# Reshaping a nanobody against a DUF1694 protein

The starting design is a 113-residue nanobody, modelled with its framework, CDR2 and CDR3 against a DUF1694 domain-containing protein from Eubacteriales. All structures and binding effects here come from prediction, not laboratory measurement.

Target sequence: MSKSELEKALERGIYGAPELRREEIKKNLGCFRERVLKALTKKQILEPGTYKEILDAILDPRAKRLVITNDVQLSFAMDYINLAHKNKVEFTLVDGHDYSGDIGLVVVSDTAVDIENIFVTQGSS

Starting nanobody: DVQLVESGGGLVQPGGSLRLSCAASESIFRGNAMAWYRQGPGEQRELVAVIDTKGSTGYADSVKGRFTISRDNAKNMVYLLMSNLRPEDTAVYYCNRLSAEPWGQGTQVTVSS

Here is the predicted structure of the unmutated complex.
């Protein structure tokens, strides 16, 4: 990933106090939390099948990017990637080394959507 | 000016093999996951295989175990080795980085007896 629009925006001061948001952005694969429509953990990506909530998020007119960590093999995400392609949602792989936390996949908008619960219900704990 | 050139297609019998090649410009190839797509008659273009910069791969269910994607980062080349071809694999095959325009002309693969 080259220098991002995020880094440029932070230099211009558009996003206010960037140190308060930096940890959250790293946990969301380099994306602003308020732009996230839905997320999967790395473990959820590895589960057989697909999560309907992610498929629905990709079909949402607000969806602009599907971002996936390269920490998981792409074979587990192929259905999501193919649907993103068919719906002109840009797919981006990011180097998991640059990020933190359990999120391995996000569907994001290019504007704030402010969704309160971005996670899919995990399997029974 | 030419950003993507696919080659290696042709007419092959069922059960046969072909190796497709893709020459991509540095701007398309460098730092990006690369993919092969195909478009059959009257169908939408569909994703067939993907490879990231570290060599991790993914395949559509319809081609798993028969197709192998690979890349040569020094030459900005992407390859698709297709084995045990079926008539259903007949399509124009395109390479690109994921979810991107522009598209090349593609290379026709026809599987017929």
């Amino acid at each position: 990933m080259s220098k991002s629009e995020l880094e440029k925006a932070l230099e211009r001061g558009i996003y206010g106090a960037p140190e308060l948001r930096r940890e959250e952005i790293k946990k969301n694969l380099g994306c602003f939390r308020e732009r996230v429509l839905k997320a999967l953990t790395k473990k959820q990506i590895l589960e057989p099948g697909t999560y309907k909530e992610i498929l629905d998020a990709i079909l949402d007119p607000r969806a602009k990017r599907l971002v996936i960590t390269n920490d998981v093999q792409l074979s587990f995400a192929m259905d999501y990637i193919n649907l993103a392609h068919k719906n002109k949602v840009e797919f981006t792989l990011v180097d998991g080394h640059d990020y933190s936390g359990d999120i391995g996949l996000v569907v994001v908008s290019d504007t704030a959507v402010d969704i309160e619960n971005i996670f899919v219900t995990q399997g029974s704990s | 000016d030419v950003q993507l050139v696919e080659s290696g297609g042709g007419l092959v019998q069922p059960g046969g093999s072909l190796r497709l090649s893709c020459a991509a410009s540095e701007s398309i190839f460098r730092g990006n996951a690369m993919a092969w797509y195909r478009q059959g008659p009257g169908e939408q273009r569909e994703l067939v295989a993907v490879i990231d910069t570290k060599g991790s791969t993914g395949y559509a269910d319809s081609v798993k175990g028969r197709f192998t994607i690979s890349r040569d980062n020094a030459k900005n080349m992407v390859y698709l080795l297709m084995s045990n071809l079926r008539p259903e694999d007949t399509a124009v095959y395109y390479c690109n980085r994921l979810s991107a325009e522009p598209w090349g002309q593609g290379t026709q693969v026809t599987v017929s007896s």

Numbering is sequential along each chain, with no antibody scheme. The binder's framework meets a helical stretch of the target: Tyr37 and Trp103 touch His85, while Leu47 lies against Met78, Ile81 and Asn82. In CDR2, Val50 rests on target Leu74 and Met78, and Asp52 on Leu93. In CDR3, Leu98 contacts target strand residue Phe91, and Ser99 hydrogen-bonds to the backbone of Val89 and Phe91.

Each mutant is made from, and compared with, the best design so far, called the parent. Mutations are always in the binder.

## Leu98Gly + Ala100Ser

Does Leu98Gly + Ala100Ser make the binder stick better? Yes, predicted binding improves, and this mutant becomes the parent.

Gly98 gives up most of leucine's contact with target Phe91, while Ser100 adds a hydroxyl that hydrogen-bonds to target Glu90. Binder Val50 now reaches Phe91 and Ser56 bonds to the target's Leu74 backbone, although framework contacts with Asn82 and His85 are lost. Neither mutation can be credited alone.

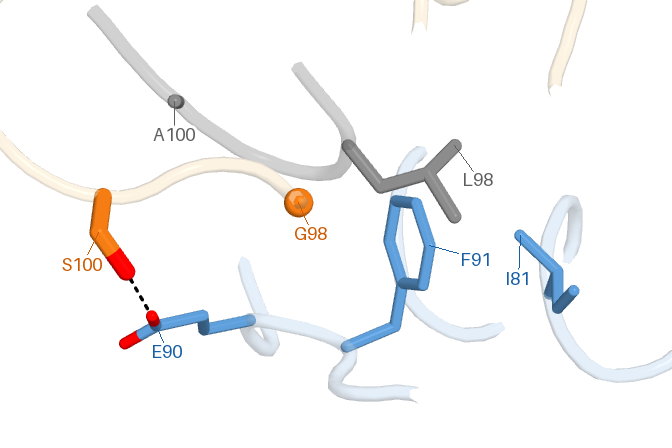
Leu98Gly + Ala100Ser near target Ile81, Glu90 and Phe91, with old side chains gray, new ones orange and target residues blue. In every panel, a dashed line is a polar contact in that particular model; a bond that most other predictions lack is treated as absent in the text.

## Asp52Gln

True or false: would Asp52Gln favor binding? False; the prediction is far worse.

In the parent, this CDR2 aspartate only grazes target Asn70 and Leu74. The mutant cannot be placed reliably, so its contacts offer no explanation. Aspartate's short reach or charge may matter.

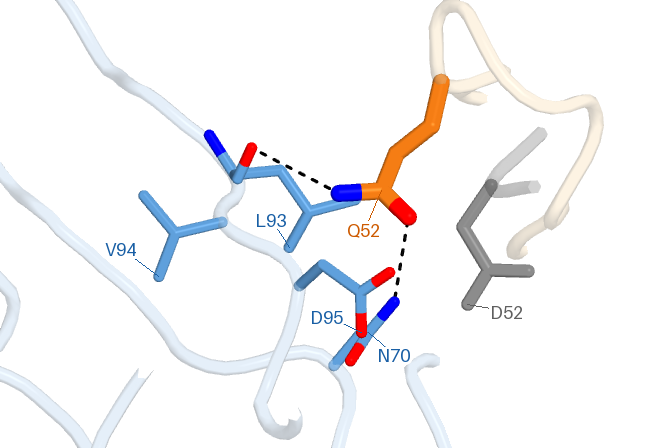
Asp52Gln near target Asn70, Leu93, Val94 and Asp95.

## Gly98Phe

Is Gly98Phe a neutral change? No, it is predicted to be detrimental.

Where glycine skims target Phe91, the ring contacts Ile81, His85 and Phe91. However, binder Ala33 loses target Leu93 and Val50 loses Phe91, suggesting that bulk here displaces other useful packing.

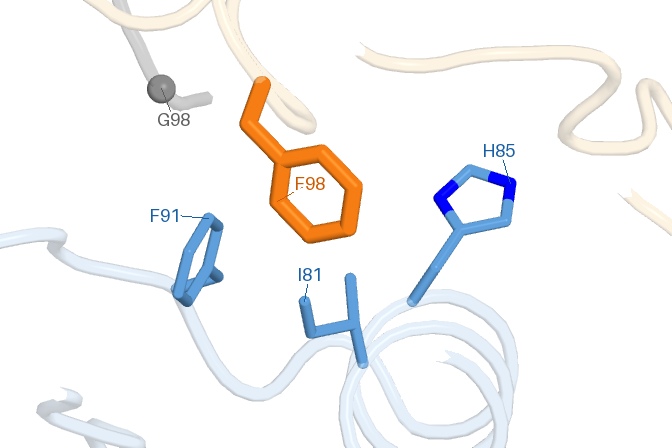
Gly98Phe near target Ile81, His85 and Phe91.

## Thr53Ser

Is binding worse or better with Thr53Ser? Neither; the prediction is about the same, and the parent stays.

This CDR2 threonine brushes target Asn70, and serine makes no lasting contact. The missing methyl group appears to contribute little.

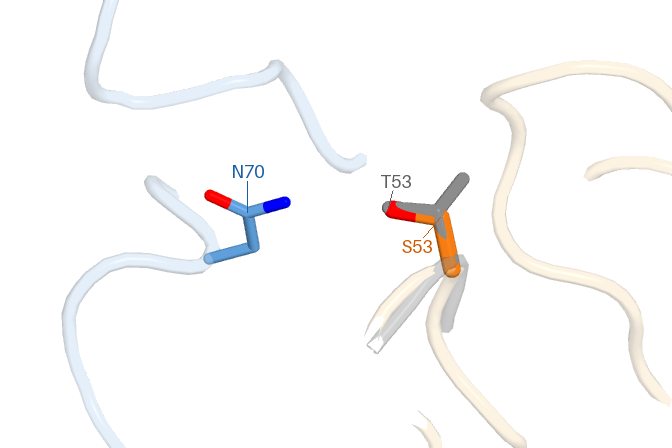
Thr53Ser near target Asn70.

## Lys54Thr

Does binding drop with Lys54Thr? Yes, it is predicted to drop.

The CDR2 lysine lightly touches target Asn70 and Asp71, while threonine keeps only the touch on Asn70. A long, positive side chain plausibly suits this polar, acidic loop better.

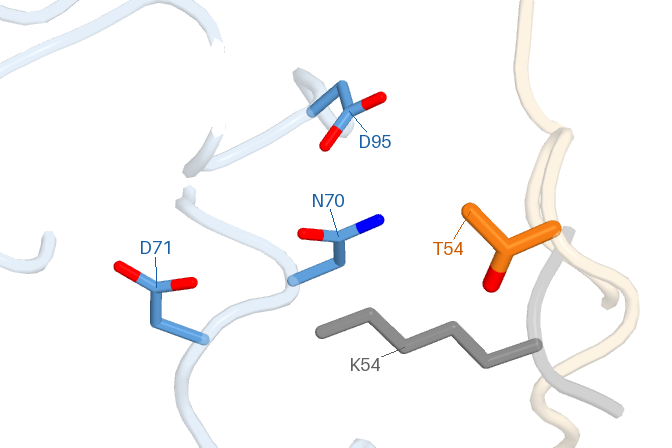
Lys54Thr near target Asn70, Asp71 and Asp95.

## Gly58Phe

Should Gly58Phe be avoided? Yes, predicted binding falls sharply.

This CDR2 glycine sits just against target Leu74 and Met78, and the mutant has no dependable docking position. Although those neighbours are hydrophobic, there is probably no room for a ring.

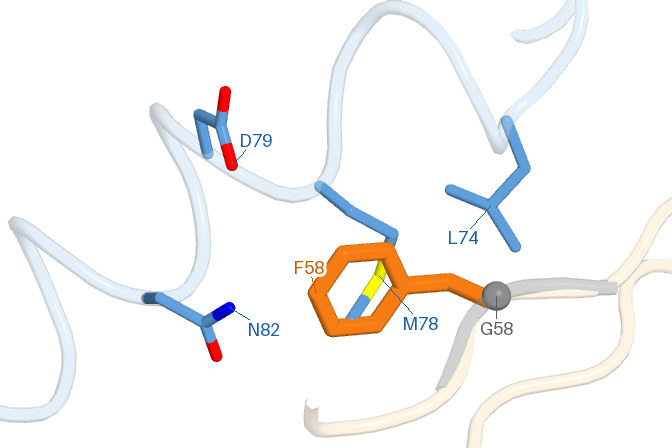
Gly58Phe laid onto the parent's pose, near target Leu74, Met78, Asp79 and Asn82.

## Ala33Tyr + Ser56Phe

Does Ala33Tyr + Ser56Phe help the binder hold on? No, modelled binding is much worse.

In the parent, Ala33 of CDR1 rests on target Leu93, and Ser56 of CDR2 bonds to the Leu74 backbone. With both aromatics, no convincing complex emerges. Crowding or loss of the serine hydroxyl could be responsible, but the effects cannot be separated.

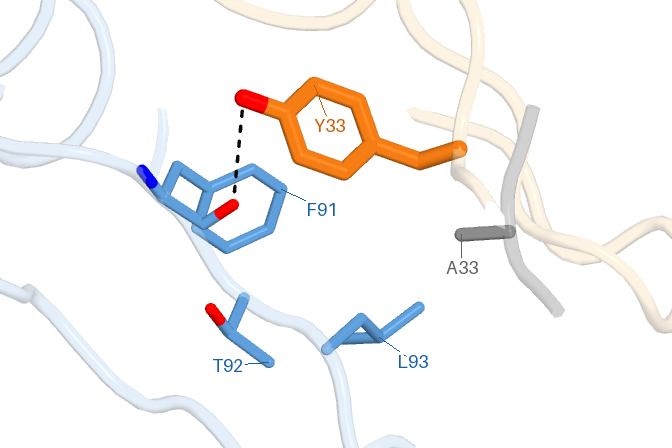
Ala33Tyr near target Phe91, Thr92 and Leu93.

## Thr57Val

True or false: would Thr57Val favor binding? False; predicted binding is essentially unaffected, so the parent is kept.

These similarly shaped side chains both just reach target Leu74 and Ser75 from CDR2. The threonine hydroxyl seems dispensable.

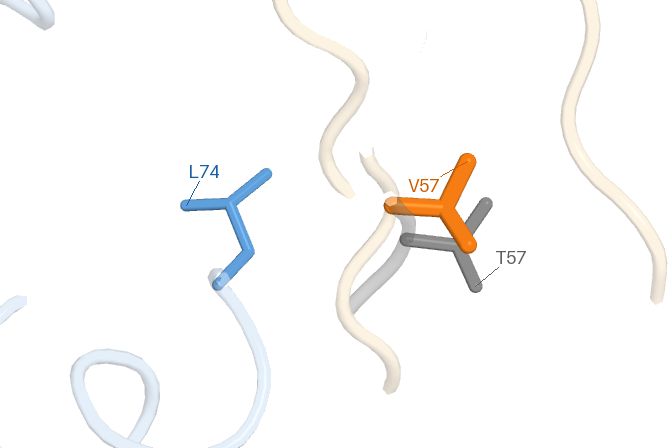
Thr57Val near target Leu74.

## Ser56Asp

Is Ser56Asp neutral for binding? No, it brings a large predicted gain and gives the new parent.

Aspartate keeps the hydrogen bond to the target's Leu74 backbone and also nestles against that residue. Binder Lys54 settles onto target Asn70, and Ser99 bonds to His85. Leu74 lies at the start of a helix, where exposed backbone NH groups often welcome a carboxylate, which may explain the gain.

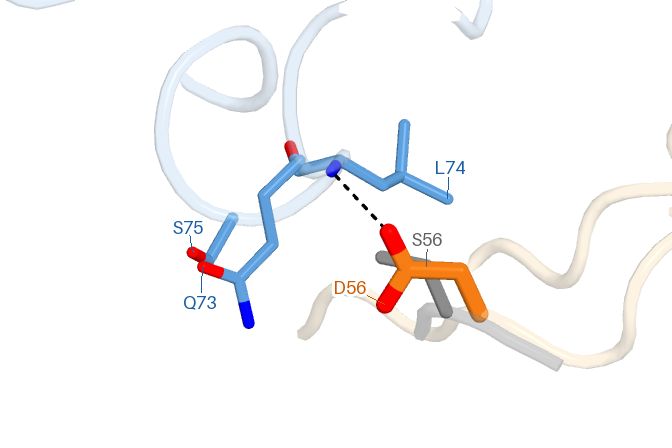
Ser56Asp near target Gln73, Leu74 and Ser75.

## Lys54Leu

Is binding worse or better with Lys54Leu? Much worse, according to the prediction.

Lysine now lies along target Asn70 and hydrogen-bonds to its backbone, whereas leucine hardly reaches it. Like threonine, leucine lacks the length and charged tip that this site seems to prefer.

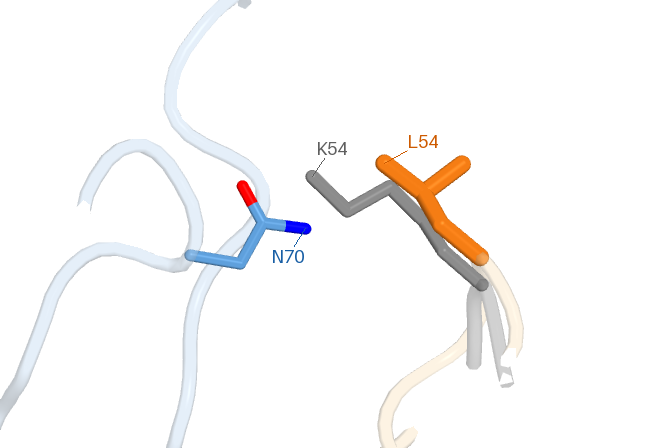
Lys54Leu near target Asn70.

## Val50Gly

Does binding drop with Val50Gly? Yes, the predicted drop is steep.

Valine contacts target Leu74, Met78 and Phe91, bridging helix and strand. Without it, the binder's placement becomes uncertain, probably because this hydrophobic patch is left unfilled.

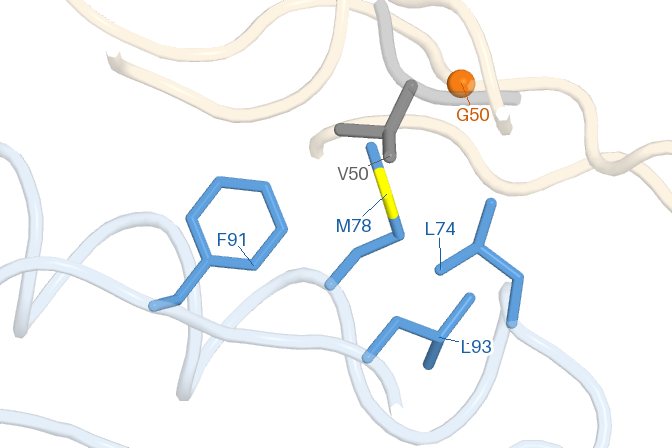
Val50Gly near target Leu74, Met78, Phe91 and Leu93.

## Val50Asp

Should Val50Asp be avoided? Yes, computed binding is far poorer.

Again no trustworthy complex forms. Aspartate is near valine in size but would bury a charge among target Leu74, Met78 and Phe91. Together with the glycine mutant, this suggests that the position needs nonpolar bulk.

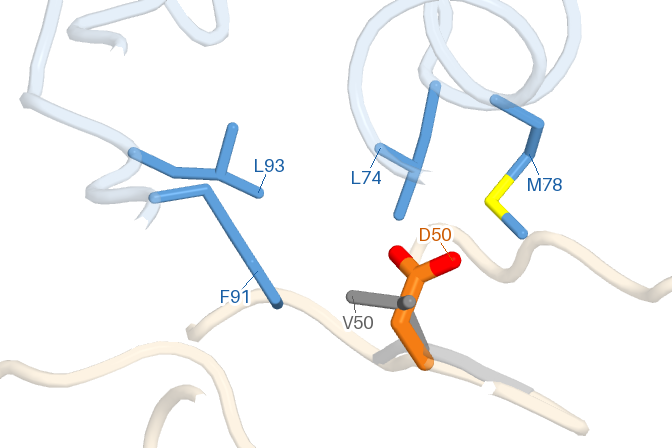
Val50Asp laid onto the parent's pose, near target Leu74, Met78, Phe91 and Leu93.

## Asp56Leu

Does Asp56Leu tighten the grip? No, it is expected to weaken binding.

Leucine cannot hydrogen-bond through its side chain, and it leaves target Leu74 for Asn70. New polar links appear, including a salt bridge from binder Lys54 to target Asp95, but they apparently fail to offset losing the bond to Leu74 and the packing of binder Leu47 and Lys54 against His85 and Asn70.

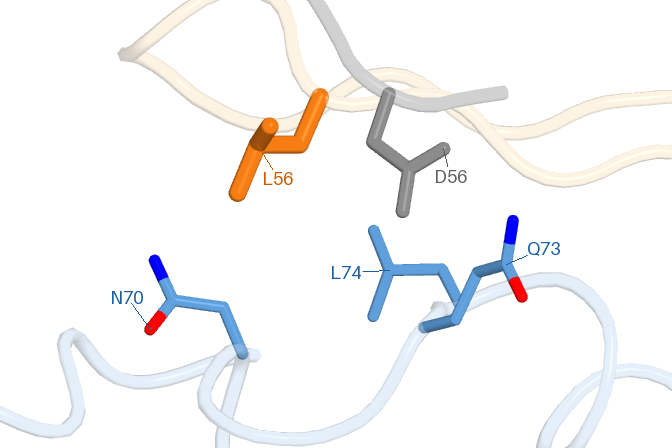
Asp56Leu near target Asn70, Gln73 and Leu74.

## Ser99Gly + Glu101Asp

True or false: would Ser99Gly + Glu101Asp favor binding? True; the prediction improves, making this mutant the parent.

Position 99 trades its hydrogen bond to target His85 for a faint touch on Glu90, and neither acid at 101 makes steady contact. Binder Gly98 gains a backbone-to-backbone hydrogen bond with target Phe91. A more flexible CDR3 may fit the strand better, though neither mutation is tested alone.

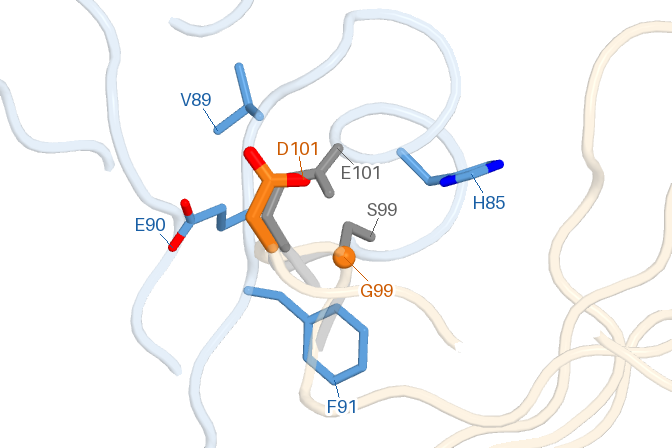
Ser99Gly + Glu101Asp near target His85, Val89, Glu90 and Phe91.

## Ile51Leu + Ser100Asp

Is Ile51Leu + Ser100Asp a neutral change? No, it is predicted to be highly detrimental.

Position 51 in CDR2 loses its slight contact with target Leu74. Asp100 lies against target Glu90 as serine does, but brings negative charges together, and binder Leu47 loses His85. Repulsion is a likely contributor, although Ile51Leu may share the blame.

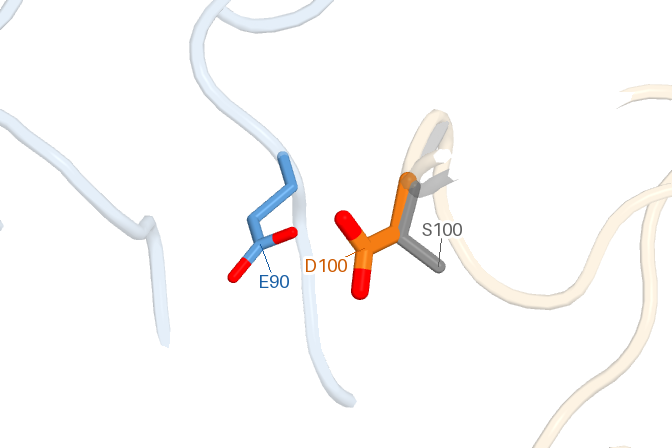
Ser100Asp near target Glu90.

## Gly58Val + Ser100Glu

Is binding worse or better with Gly58Val + Ser100Glu? Far worse in the model.

Val58 presses on target Leu74, Ser75 and Met78, while binder Val50 loses Met78. Glu100 forms a salt bridge with target Arg65 but remains close to the like-charged Glu90. Both crowding and repulsion would fit the earlier mutants, and either could dominate.

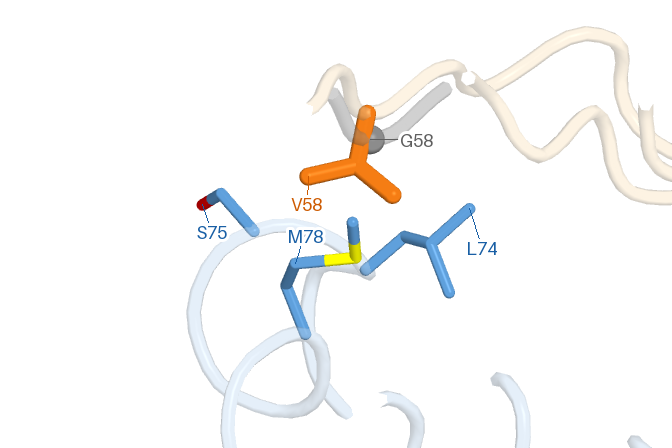
Gly58Val near target Leu74, Ser75 and Met78.

## Asp52Tyr + Gly98Ile

Does binding drop with Asp52Tyr + Gly98Ile? Yes, it is predicted to plunge.

In the parent, Asp52 skims target Asn70, Leu74 and Leu93, and Gly98 bonds to the Phe91 backbone. The mutant has no reliable bound arrangement. Each position has already fared poorly with a larger residue, so either mutation might be responsible.

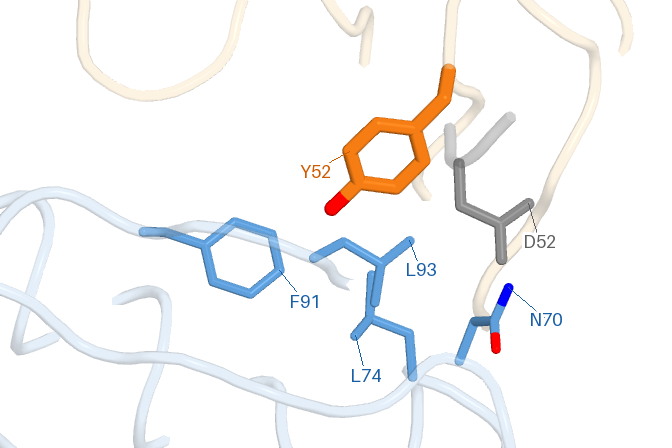
Asp52Tyr near target Asn70, Leu74, Phe91 and Leu93.

## Gly98Asp

Should Gly98Asp be avoided? Yes, predicted binding falls a long way.

Aspartate keeps the backbone bond to target Phe91 and adds a salt bridge to Arg65, but sits near Glu90. Binder Gln44 gains a bond to the target's Lys86 backbone while Leu47 loses His85. Repulsion and added bulk plausibly outweigh the new links.

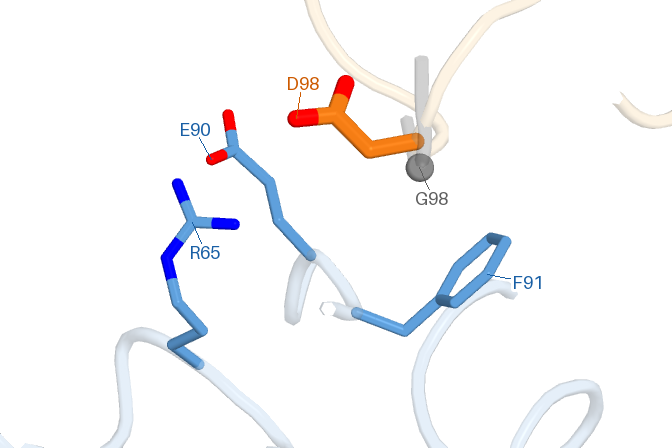
Gly98Asp near target Arg65, Glu90 and Phe91.

## What this target wants

The best design carries Ser56Asp + Leu98Gly + Ser99Gly + Ala100Ser + Glu101Asp. Its interface is modelled with confidence, and its predicted binding is far better than the starting design's.

Final nanobody: DVQLVESGGGLVQPGGSLRLSCAASESIFRGNAMAWYRQGPGEQRELVAVIDTKGDTGYADSVKGRFTISRDNAKNMVYLLMSNLRPEDTAVYYCNRGGSDPWGQGTQVTVSS

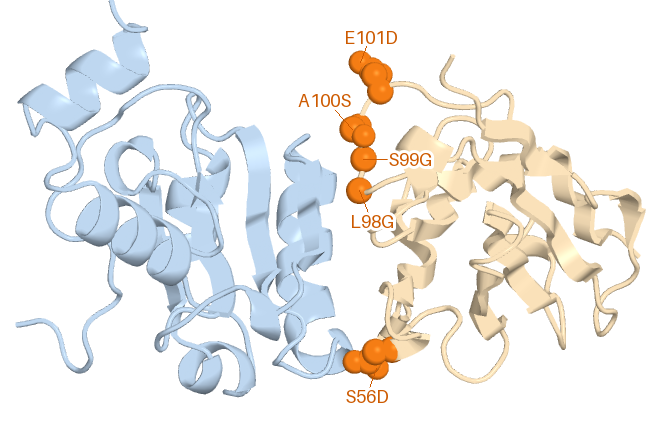
The whole final complex, with the target pale blue, the binder pale orange and side chains that differ from the start as orange spheres.

The predictions favor a nonpolar center, with binder Val50 against target Leu74, Met78 and Phe91. Around it, Leu47 covers the target helix, Tyr37 and Arg45 meet His85, and Ala33 touches Leu93, although these residues are never varied alone.

In CDR2, they favor a short hydrogen-bond acceptor at 56, best of all aspartate, for the target's Leu74 backbone, and a long, positive lysine at 54 beside Asn70. Asp52 and Gly58 are best retained, while positions 53 and 57 tolerate conservative swaps. In CDR3, they favor small, uncharged residues at 98 to 100, with Gly98 bonding to the target's Phe91 backbone and Ser100 beside Glu90.

They disfavor emptying or charging position 50 and adding bulk at 52, 58 or 98. Mutants with an acid near target Glu90 are also predicted to bind far worse, even when that acid reaches Arg65.